This page covers YALI0C05665p, a eukaryotic protein whose sequence places it in the 14-3-3 family, which is known for binding phosphorylated partner proteins. The chain shown may be one domain of it.

Target sequence: MTREDNIYLARLSEQAGRYEDMVEYMKEIATGDQELSVEERNLLSVAYKNVIGAHRAWWRVVSSCEQKEEQKGKETKIIDDFRQKIEAGLQDICHDILNVLEKHLIPKLEKPSAEATEAAAKDGADPSELSESIVFYYKMKGDYYRYLAEFTTDDKRKEAAEKSLQAYQFASDEATSKLPPTHHIRLGLALNFSVFYYEILNSPERACQLAKQAFDDAIADIDSITEERSKDYALIMQLLRDNLTLWTNNDEPEQA

The site is almost entirely helical and has three characters. One end is basic, with Lys49, Arg56, Arg60, Lys139 and Arg146 around Tyr147 and Asn192. The middle is greasy, with Val195, Phe215, Ile219, Ile222, Leu235, Leu239 and Trp247. Acidic residues, namely Asp216, Asp223, Glu227 and Asp242, line the rest.

The binder is a 93-residue helical miniprotein. A loop at its start and the beginning of helix 1 lie over the basic end, helix 2 runs past Leu235, Ile222 and Asp223, and helix 3 covers Phe215, Ile219 and Asp242.

Starting binder sequence: QRVITEDDILAASNDENFKRLMENLVEDFKEIKRYYRREKRKIAKKAREENGGESEEVEEEIEELRRVLMEMMEEKREKRPEQYAKLFELINQ

Predicted starting complex, target first:
Amino acid sequence: MTREDNIYLARLSEQAGRYEDMVEYMKEIATGDQELSVEERNLLSVAYKNVIGAHRAWWRVVSSCEQKEEQKGKETKIIDDFRQKIEAGLQDICHDILNVLEKHLIPKLEKPSAEATEAAAKDGADPSELSESIVFYYKMKGDYYRYLAEFTTDDKRKEAAEKSLQAYQFASDEATSKLPPTHHIRLGLALNFSVFYYEILNSPERACQLAKQAFDDAIADIDSITEERSKDYALIMQLLRDNLTLWTNNDEPEQA
Amino acid sequence: QRVITEDDILAASNDENFKRLMENLVEDFKEIKRYYRREKRKIAKKAREENGGESEEVEEEIEELRRVLMEMMEEKREKRPEQYAKLFELINQ
Repeated sequence: MTREDNIYLARLSEQAGRYEDMVEYMKEIATGDQELSVEERNLLSVAYKNVIGAHRAWWRVVSSCEQKEEQKGKETKIIDDFRQKIEAGLQDICHDILNVLEKHLIPKLEKPSAEATEAAAKDGADPSELSESIVFYYKMKGDYYRYLAEFTTDDKRKEAAEKSLQAYQFASDEATSKLPPTHHIRLGLALNFSVFYYEILNSPERACQLAKQAFDDAIADIDSITEERSKDYALIMQLLRDNLTLWTNNDEPEQA
Repeated sequence: QRVITEDDILAASNDENFKRLMENLVEDFKEIKRYYRREKRKIAKKAREENGGESEEVEEEIEELRRVLMEMMEEKREKRPEQYAKLFELINQ
């Protein structure tokens, strides 16, 4: 099956809502010899996001049910077994994409093939495209280690959180040195990295500091935004603002 | 209440209600951007006429203008409470 066939089937799978199939078609491309295009890496990201998102939603429902039964003093062995089954699925998905990132996608950025290097030189490739890919993949690495940390405990949680932090920090250093503060990938990283501080490291102060800094830097560069980029920028900026509001109002009663 | 991430945006991106909200956000953002540009130029012009150029006071005024932009974004959000509630539902499904 050709690269073009895999892309076609990935798009068709997306339209049909068959995200597990979409993952397999995009993984065929990702484990090949060539770097992913912008479209291809977005398709890969969408595919895995939809698969993991379903499992995370299941986990949240079952965990909530388990907590409610525990508060009633009831035995939860059956719910616990079911939650562990969901967690096994979450583990499999996270390790699958992390393996693809670490073994296939990130190494290609460091050691491009001679053919790929020669083709890029002839096309006059923009140096910022490499930085975009670096930030994108390391942000993904941070994201999926964060998902592992969401449901793991003790040493496994500590390990996942540390790997997530390292990946996010590496992505952040690259983004702040190489991408403009209004770049949608840089802003999306800031959003997710700030959530990592808040939800995984339980550090609202660092979360707010990071989100506020990203917001302020982007506003300072607001004149550089084209109409084409306005859609992503506007939403991410609103979400940074929303999170800051939520985190500064942390005296609000907890909502179940 | 679950905190919204960029990942949640990607998962919801094909939803038609989400797309409609995005169109409204872009229009609101264009208004805010025009306001910022206009006010920033007024601050810079005033500083040149009074101080002959850039100064620390200009940076303080621009920083305050950025704070005002945050308030404007909140006001625009509050005009669309049903659309934002729907976004939250789509993301938490």

Structures and binding outcomes here are all computed, and none has been tested by experiment. Each mutant is built on the template, the best design so far, and replaces it only if predicted binding improves.

The first mutant is Glu6Asp, at the start of helix 1. Glu6 forms a salt bridge with target Lys139 and packs against Gly188, while its backbone hydrogen-bonds to Asn192. Predicted binding is unchanged, and the template stays as it is. Asp6 keeps all of these contacts and adds a side-chain hydrogen bond to Asn192, though it also sits near the like-charged Asp143. The preserved negative charge probably explains the tie.

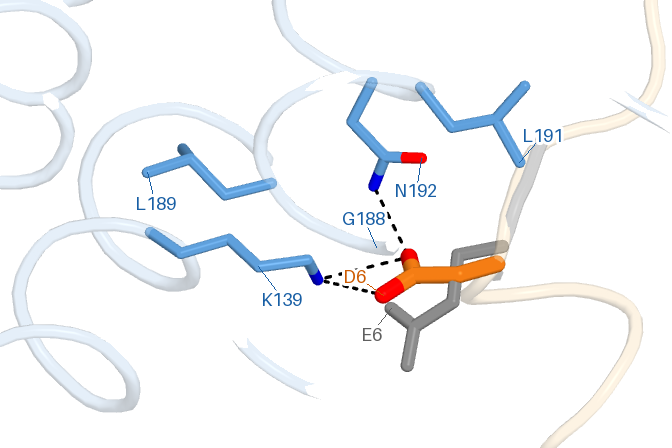
Glu6Asp near target residues Lys139, Gly188 and Asn192, with the old side chain in gray, the new one in orange and the target in blue. Dashes in these pictures mark polar contacts in a single prediction; the description keeps to bonds found in a majority of the models.

Next comes Phe29Met + Arg77Met. On helix 2, Phe29 packs against target Ile222, Tyr233 and Ala234; on helix 3, Arg77 packs against Asp242 and forms a salt bridge with it. The mutant shows a large predicted loss and is dropped. The model finds no trustworthy placement for it, so there are no new contacts to read. Losing an aromatic ring and a positive charge may both matter, but the pair cannot separate them.

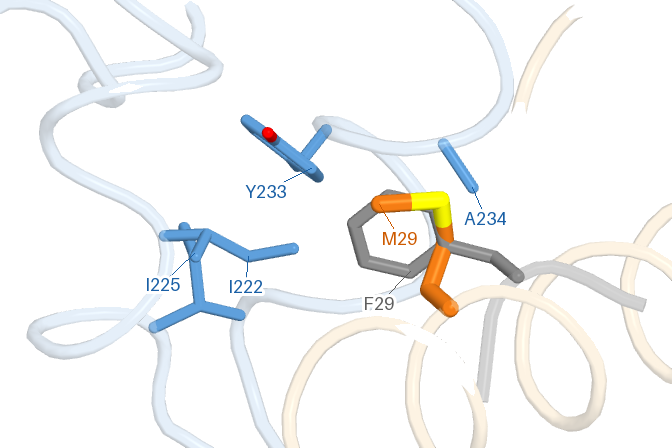
Phe29Met beside target residues Ile222, Ile225, Tyr233 and Ala234.

The following mutant is Asp7Gln + Leu25Asp. Asp7, on helix 1, forms salt bridges with target Lys49, Lys139 and Arg146 and hydrogen bonds with Tyr147 and Asn192, despite having Asp143 nearby. Leu25, on helix 2, packs against Leu235. This mutant is far less likely to bind, by the model, and the template stands. Its pose is too uncertain to interpret. One edit removes a charge from a basic pocket and the other puts a charge beside a leucine, so either could be responsible.

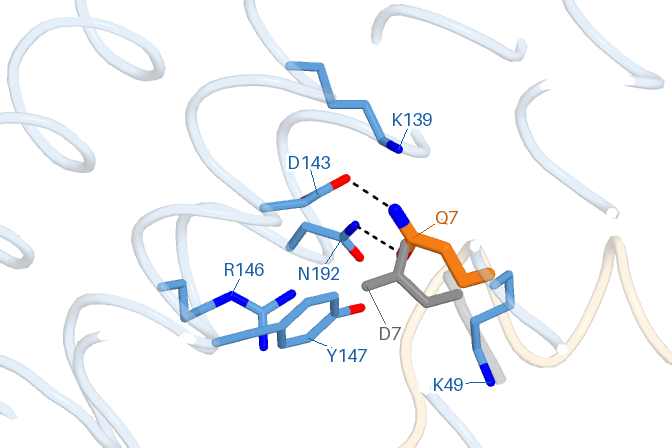
Asp7Gln among target residues Lys49, Lys139, Asp143, Arg146, Tyr147 and Asn192.

Tyr84Phe changes helix 4, where Tyr84 makes only light contact with target Gln238 and Asp242. Predicted binding is improved, and Phe84 joins the template. The new ring packs against Gln238, perhaps helped by losing its polar hydroxyl. Elsewhere, binder Lys40 gains a salt bridge with target Asp223, while Arg2 no longer packs on Arg60, nor Tyr36 on Ile219.

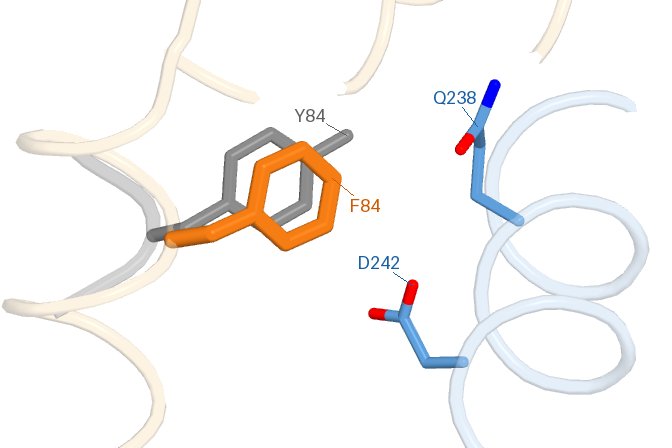
Tyr84Phe beside target residues Gln238 and Asp242.

Leu69Val shortens a helix 3 side chain that lightly touches target Ile219 and Ile222. By the model, the mutant is neither more nor less likely to bind, and Leu69 is kept. Val69 still brushes Ile219 but no longer reaches Ile222. Both side chains are nonpolar and the contact is slight to begin with, which fits the small effect.

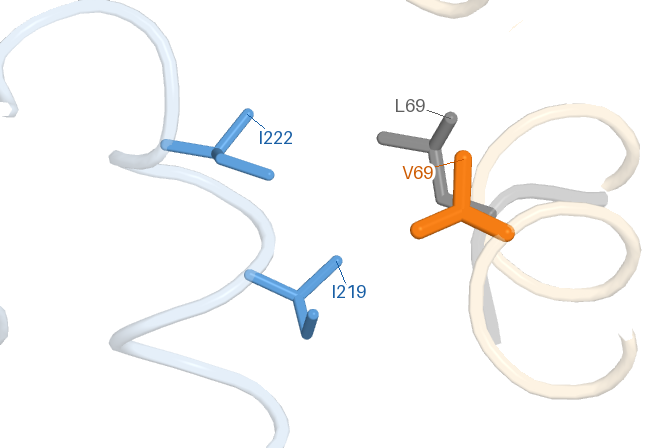
Leu69Val beside target residues Ile219 and Ile222.

Arg77Pro returns to helix 3, this time as a single edit. Arg77 packs against target Asp242 and pairs with its charge. The predicted loss is large, and the template keeps Arg77. No reliable pose emerges. Proline removes the positive charge and also tends to disrupt helices, so this result shows that proline is unsuitable here without showing which of the two effects dominates.

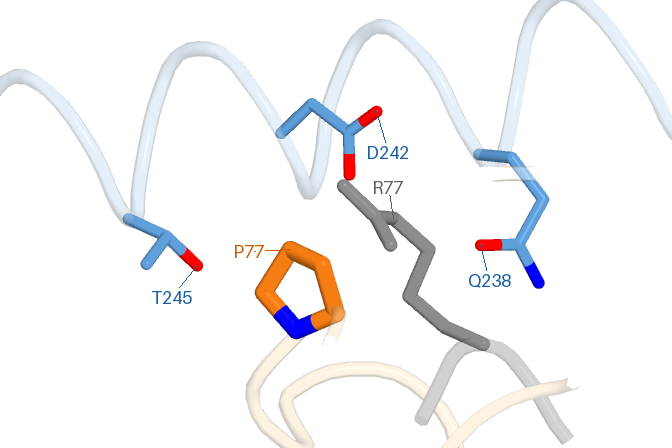
Arg77Pro, laid onto the earlier design's pose, near target residues Gln238, Asp242 and Thr245.

Met22Leu swaps one nonpolar side chain for another on helix 2, where Met22 packs against target Lys231 and Leu235. Predicted binding holds level, so Met22 remains. Leu22 packs against the same two residues, as might be expected from its similar size and polarity.

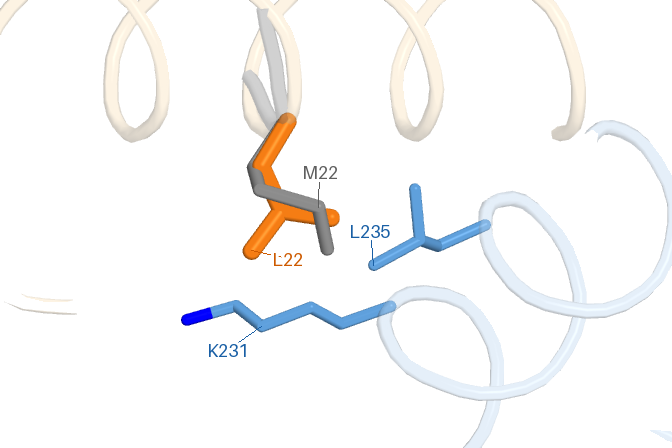
Met22Leu beside target residues Lys231 and Leu235.

Lys30Asp + Phe84Ile pairs an edit on helix 2 with one on helix 4. Lys30 packs against target Glu227 and forms a salt bridge with it; Phe84 packs against Gln238. Predicted binding is reduced, and neither edit is carried forward. Asp30 only grazes Tyr233, and Ile84 has no lasting contact with the target. Asp7 also loses its salt bridge with Lys49. Reversing the charge next to Glu227 is a likely cause, but the loss of the ring at 84 may contribute.

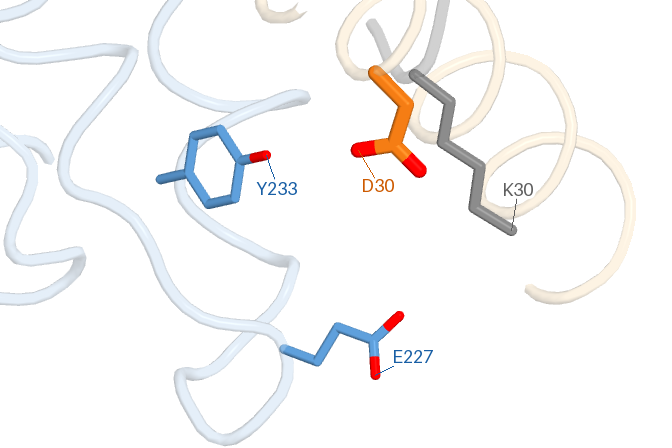
Lys30Asp near target residues Glu227 and Tyr233.

Lys33Arg + Leu69Arg puts arginine on both helix 2 and helix 3. Lys33 packs against target Asp223 and its side chain hydrogen-bonds to the backbone of Ile225; Leu69 lightly touches Ile219 and Ile222. The model predicts a large loss, and the template is untouched. With no dependable pose, the contacts explain nothing directly. Lys33Arg keeps its charge, whereas Leu69Arg brings a new one to a greasy patch, which makes the second edit the likelier culprit.

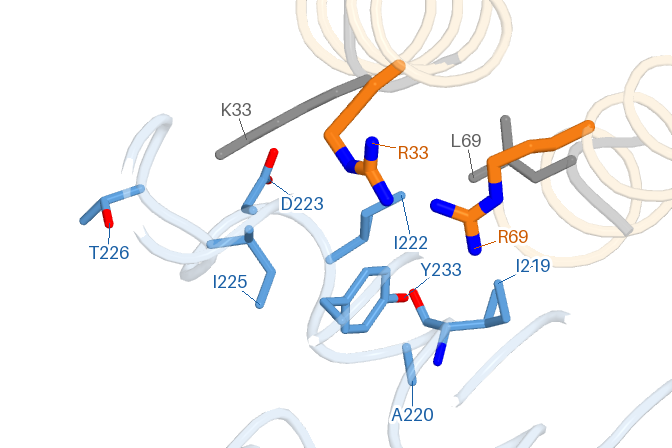
Lys33Arg and Leu69Arg, laid onto the earlier design's pose, near target residues Ile219, Ile222, Asp223 and Ile225.

Arg2Asn alters the opening loop, where Arg2 lies close to the like-charged Arg60 of the target. The change makes no real difference to predicted binding, and Arg2 stays. Asn2 loses that unfavorable proximity and lightly touches Leu246 instead. Neither residue makes a strong contact, so position 2 probably matters little.

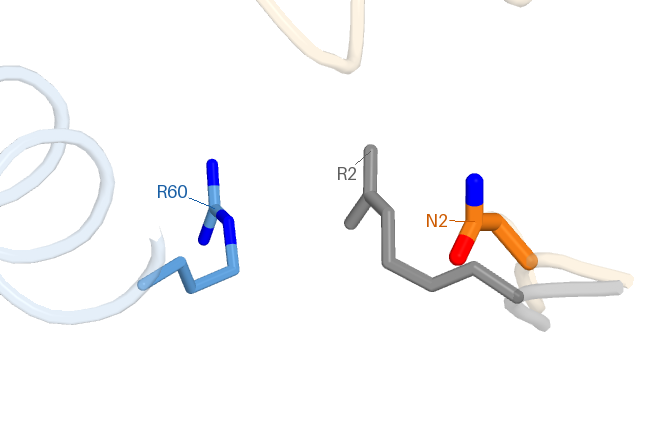
Arg2Asn near target residue Arg60.

Glu74Asp + Phe84Ala joins edits on helices 3 and 4. Glu74 forms a salt bridge with target Arg241, and Phe84 packs against Gln238. The mutant is less likely to bind, by the model, and is set aside. Asp74 keeps the salt bridge, while Ala84 has no steady contact with the target. The missing aromatic bulk at 84 is therefore the more probable cause, though the pair does not prove it.

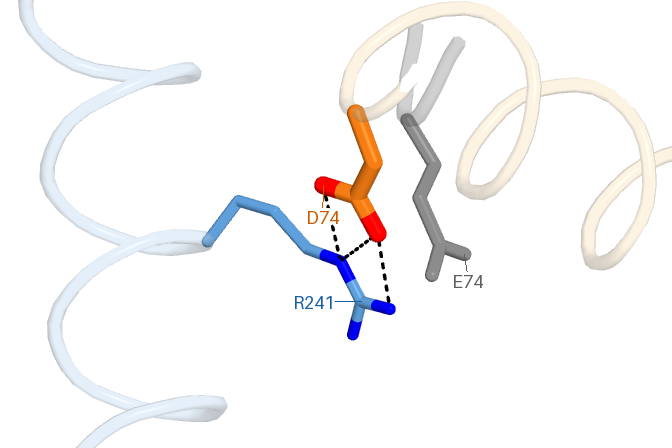
Glu74Asp beside target residue Arg241.

Ala11Ile + Lys33Arg edits helices 1 and 2. Ala11 has no steady contact with the target; Lys33 packs against target Asp223 and hydrogen-bonds to the backbone of Ile225. A predicted gain follows, and both edits enter the template. Ile11 lightly touches Asn50. Arg33 keeps the hydrogen bond but packs against Ile222 instead of Asp223. These modest changes do not clearly explain the gain, but they do show that Arg33 can be tolerated, which adds to the suspicion about Leu69Arg.

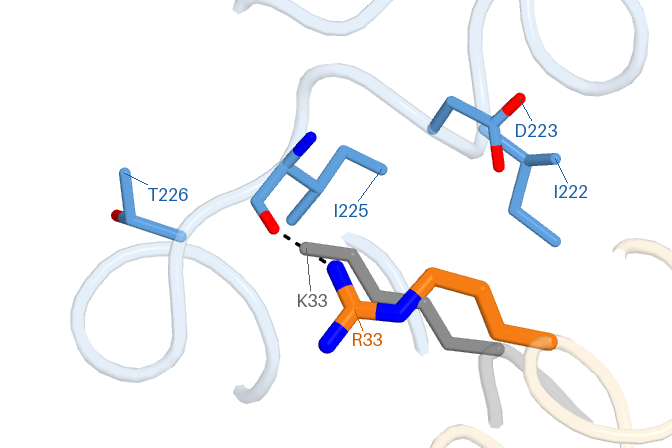
Lys33Arg near target residues Ile222, Asp223, Ile225 and Thr226.

Asp7Arg tests position 7 on its own. In the current template, Asp7 forms salt bridges with target Lys49 and Arg146 and hydrogen bonds with Tyr147 and Asn192. Predicted binding is reduced by a wide margin, and Asp7 is retained. The model offers no credible pose. An arginine here would face several positive charges, so repulsion is the probable reason.

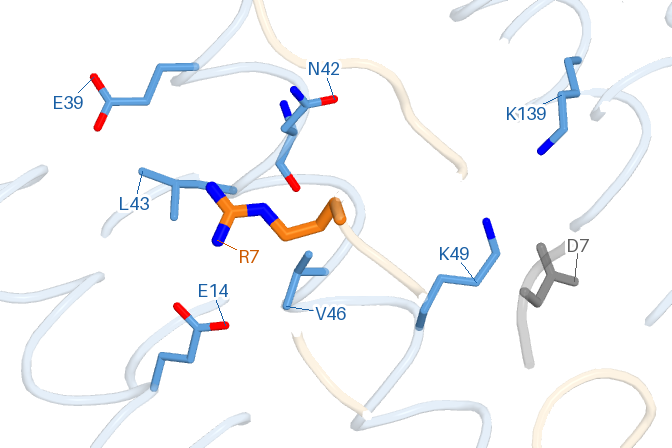
Asp7Arg, laid onto the earlier design's pose, near target residues Val46, Lys49 and Lys139.

Thr5Ala + Arg66Leu changes the opening loop and helix 3. Thr5 packs against target Val195, and Arg66 against Ile219 and Ala220. Predicted binding is improved, and the template takes both edits. Ala5 still packs against Val195, and Leu66 keeps Ala220 but loses Ile219. Asp7 now packs against Tyr147, and Leu10 against Asn50. Swapping a charge for a nonpolar side chain at 66 suits its greasy neighbors, but the gain belongs to the pair.

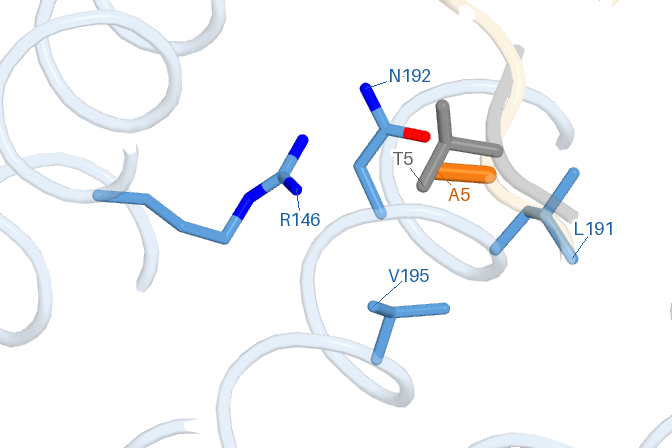
Thr5Ala near target residues Arg146, Leu191, Asn192 and Val195.

Val3Ala + Met70Lys also spans the loop and helix 3. Val3 packs against target Val195, Tyr198 and Trp247; Met70 packs against Phe215 and Ile219. By the model, this mutant is more likely to bind, and both edits become part of the template. Ala3 keeps only Trp247, and Ala5 loses Val195. Lys70 holds both of its packing contacts and adds a salt bridge with Asp216, despite having Lys212 nearby. That new charge pairing may outweigh the lost loop contacts.

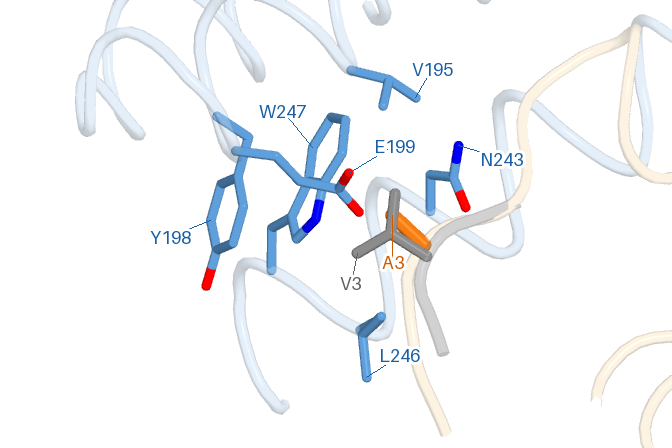
Val3Ala near target residues Val195, Tyr198, Glu199 and Trp247.

Ala3Ile + Arg37Phe edits the loop and helix 2. Ala3 packs against target Trp247. Arg37 packs against Asp223, forms a salt bridge with it and hydrogen-bonds to its backbone. There is a predicted loss, and the template does not change. Ile3 gains packing on Val195, Tyr198 and Glu199, but Phe37 only packs against Asp223. Since contacts increase at position 3, the lost charge at 37 is the likelier cause.

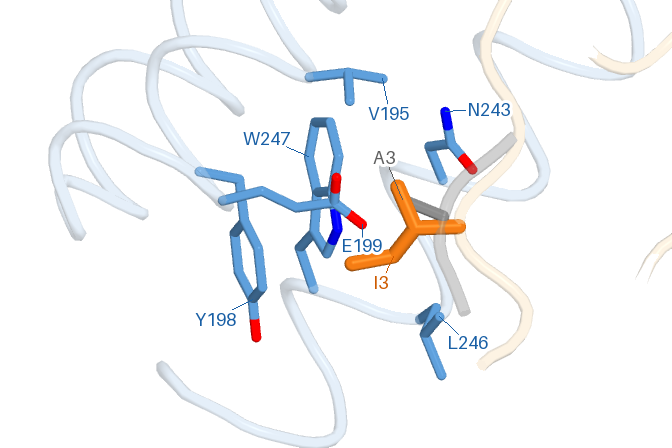
Ala3Ile near target residues Val195, Tyr198, Glu199 and Trp247.

The best design overall is thus the template carrying Val3Ala, Thr5Ala, Ala11Ile, Lys33Arg, Arg66Leu, Met70Lys and Tyr84Phe. Its predicted binding is far better than that of the starting design, and the model is confident of its interface.

Final binder sequence: QRAIAEDDILIASNDENFKRLMENLVEDFKEIRRYYRREKRKIAKKAREENGGESEEVEEEIEELLRVLKEMMEEKREKRPEQFAKLFELINQ

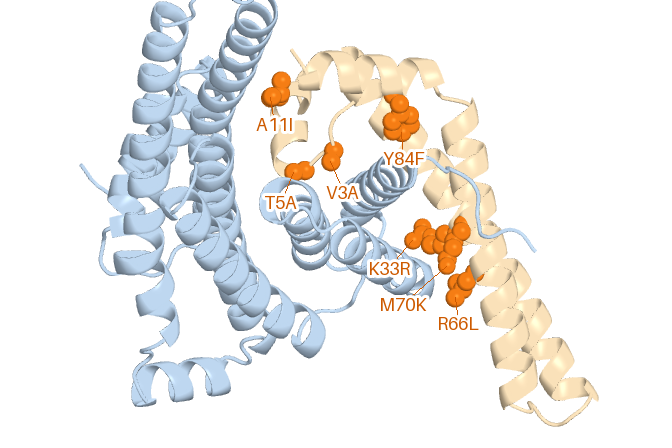
The whole final complex, with the target in pale blue, the binder in pale orange and the side chains that differ from the start as orange spheres.

Taken together, the predictions favor a binder that matches the target's charges region by region. At the basic end, position 7 needs a negative charge: arginine alone brings a large predicted loss, and glutamine appears in another failed mutant. Position 6 accepts either acid. Facing the target's acidic residues, positive side chains are favored at 30, 33, 37, 70 and 77. Lysine and arginine both serve at 33, and proline should be avoided at 77. The evidence at 30, 37 and 70 comes only from paired edits.

Along the greasy middle, nonpolar side chains suit positions 22, 25, 29, 66 and 69. Methionine and leucine are interchangeable at 22, as are leucine and valine at 69, while charges at 25 and 69 are best avoided, though both were tested only in pairs. Position 84 favors phenylalanine: it improves on tyrosine as a single edit, and isoleucine and alanine both occur in weaker pairs. Position 2 seems to matter little, and a small alanine is enough at 3 and 5. More contacts do not guarantee a better prediction, so keeping the well-placed charges looks like a safer guide than adding bulk.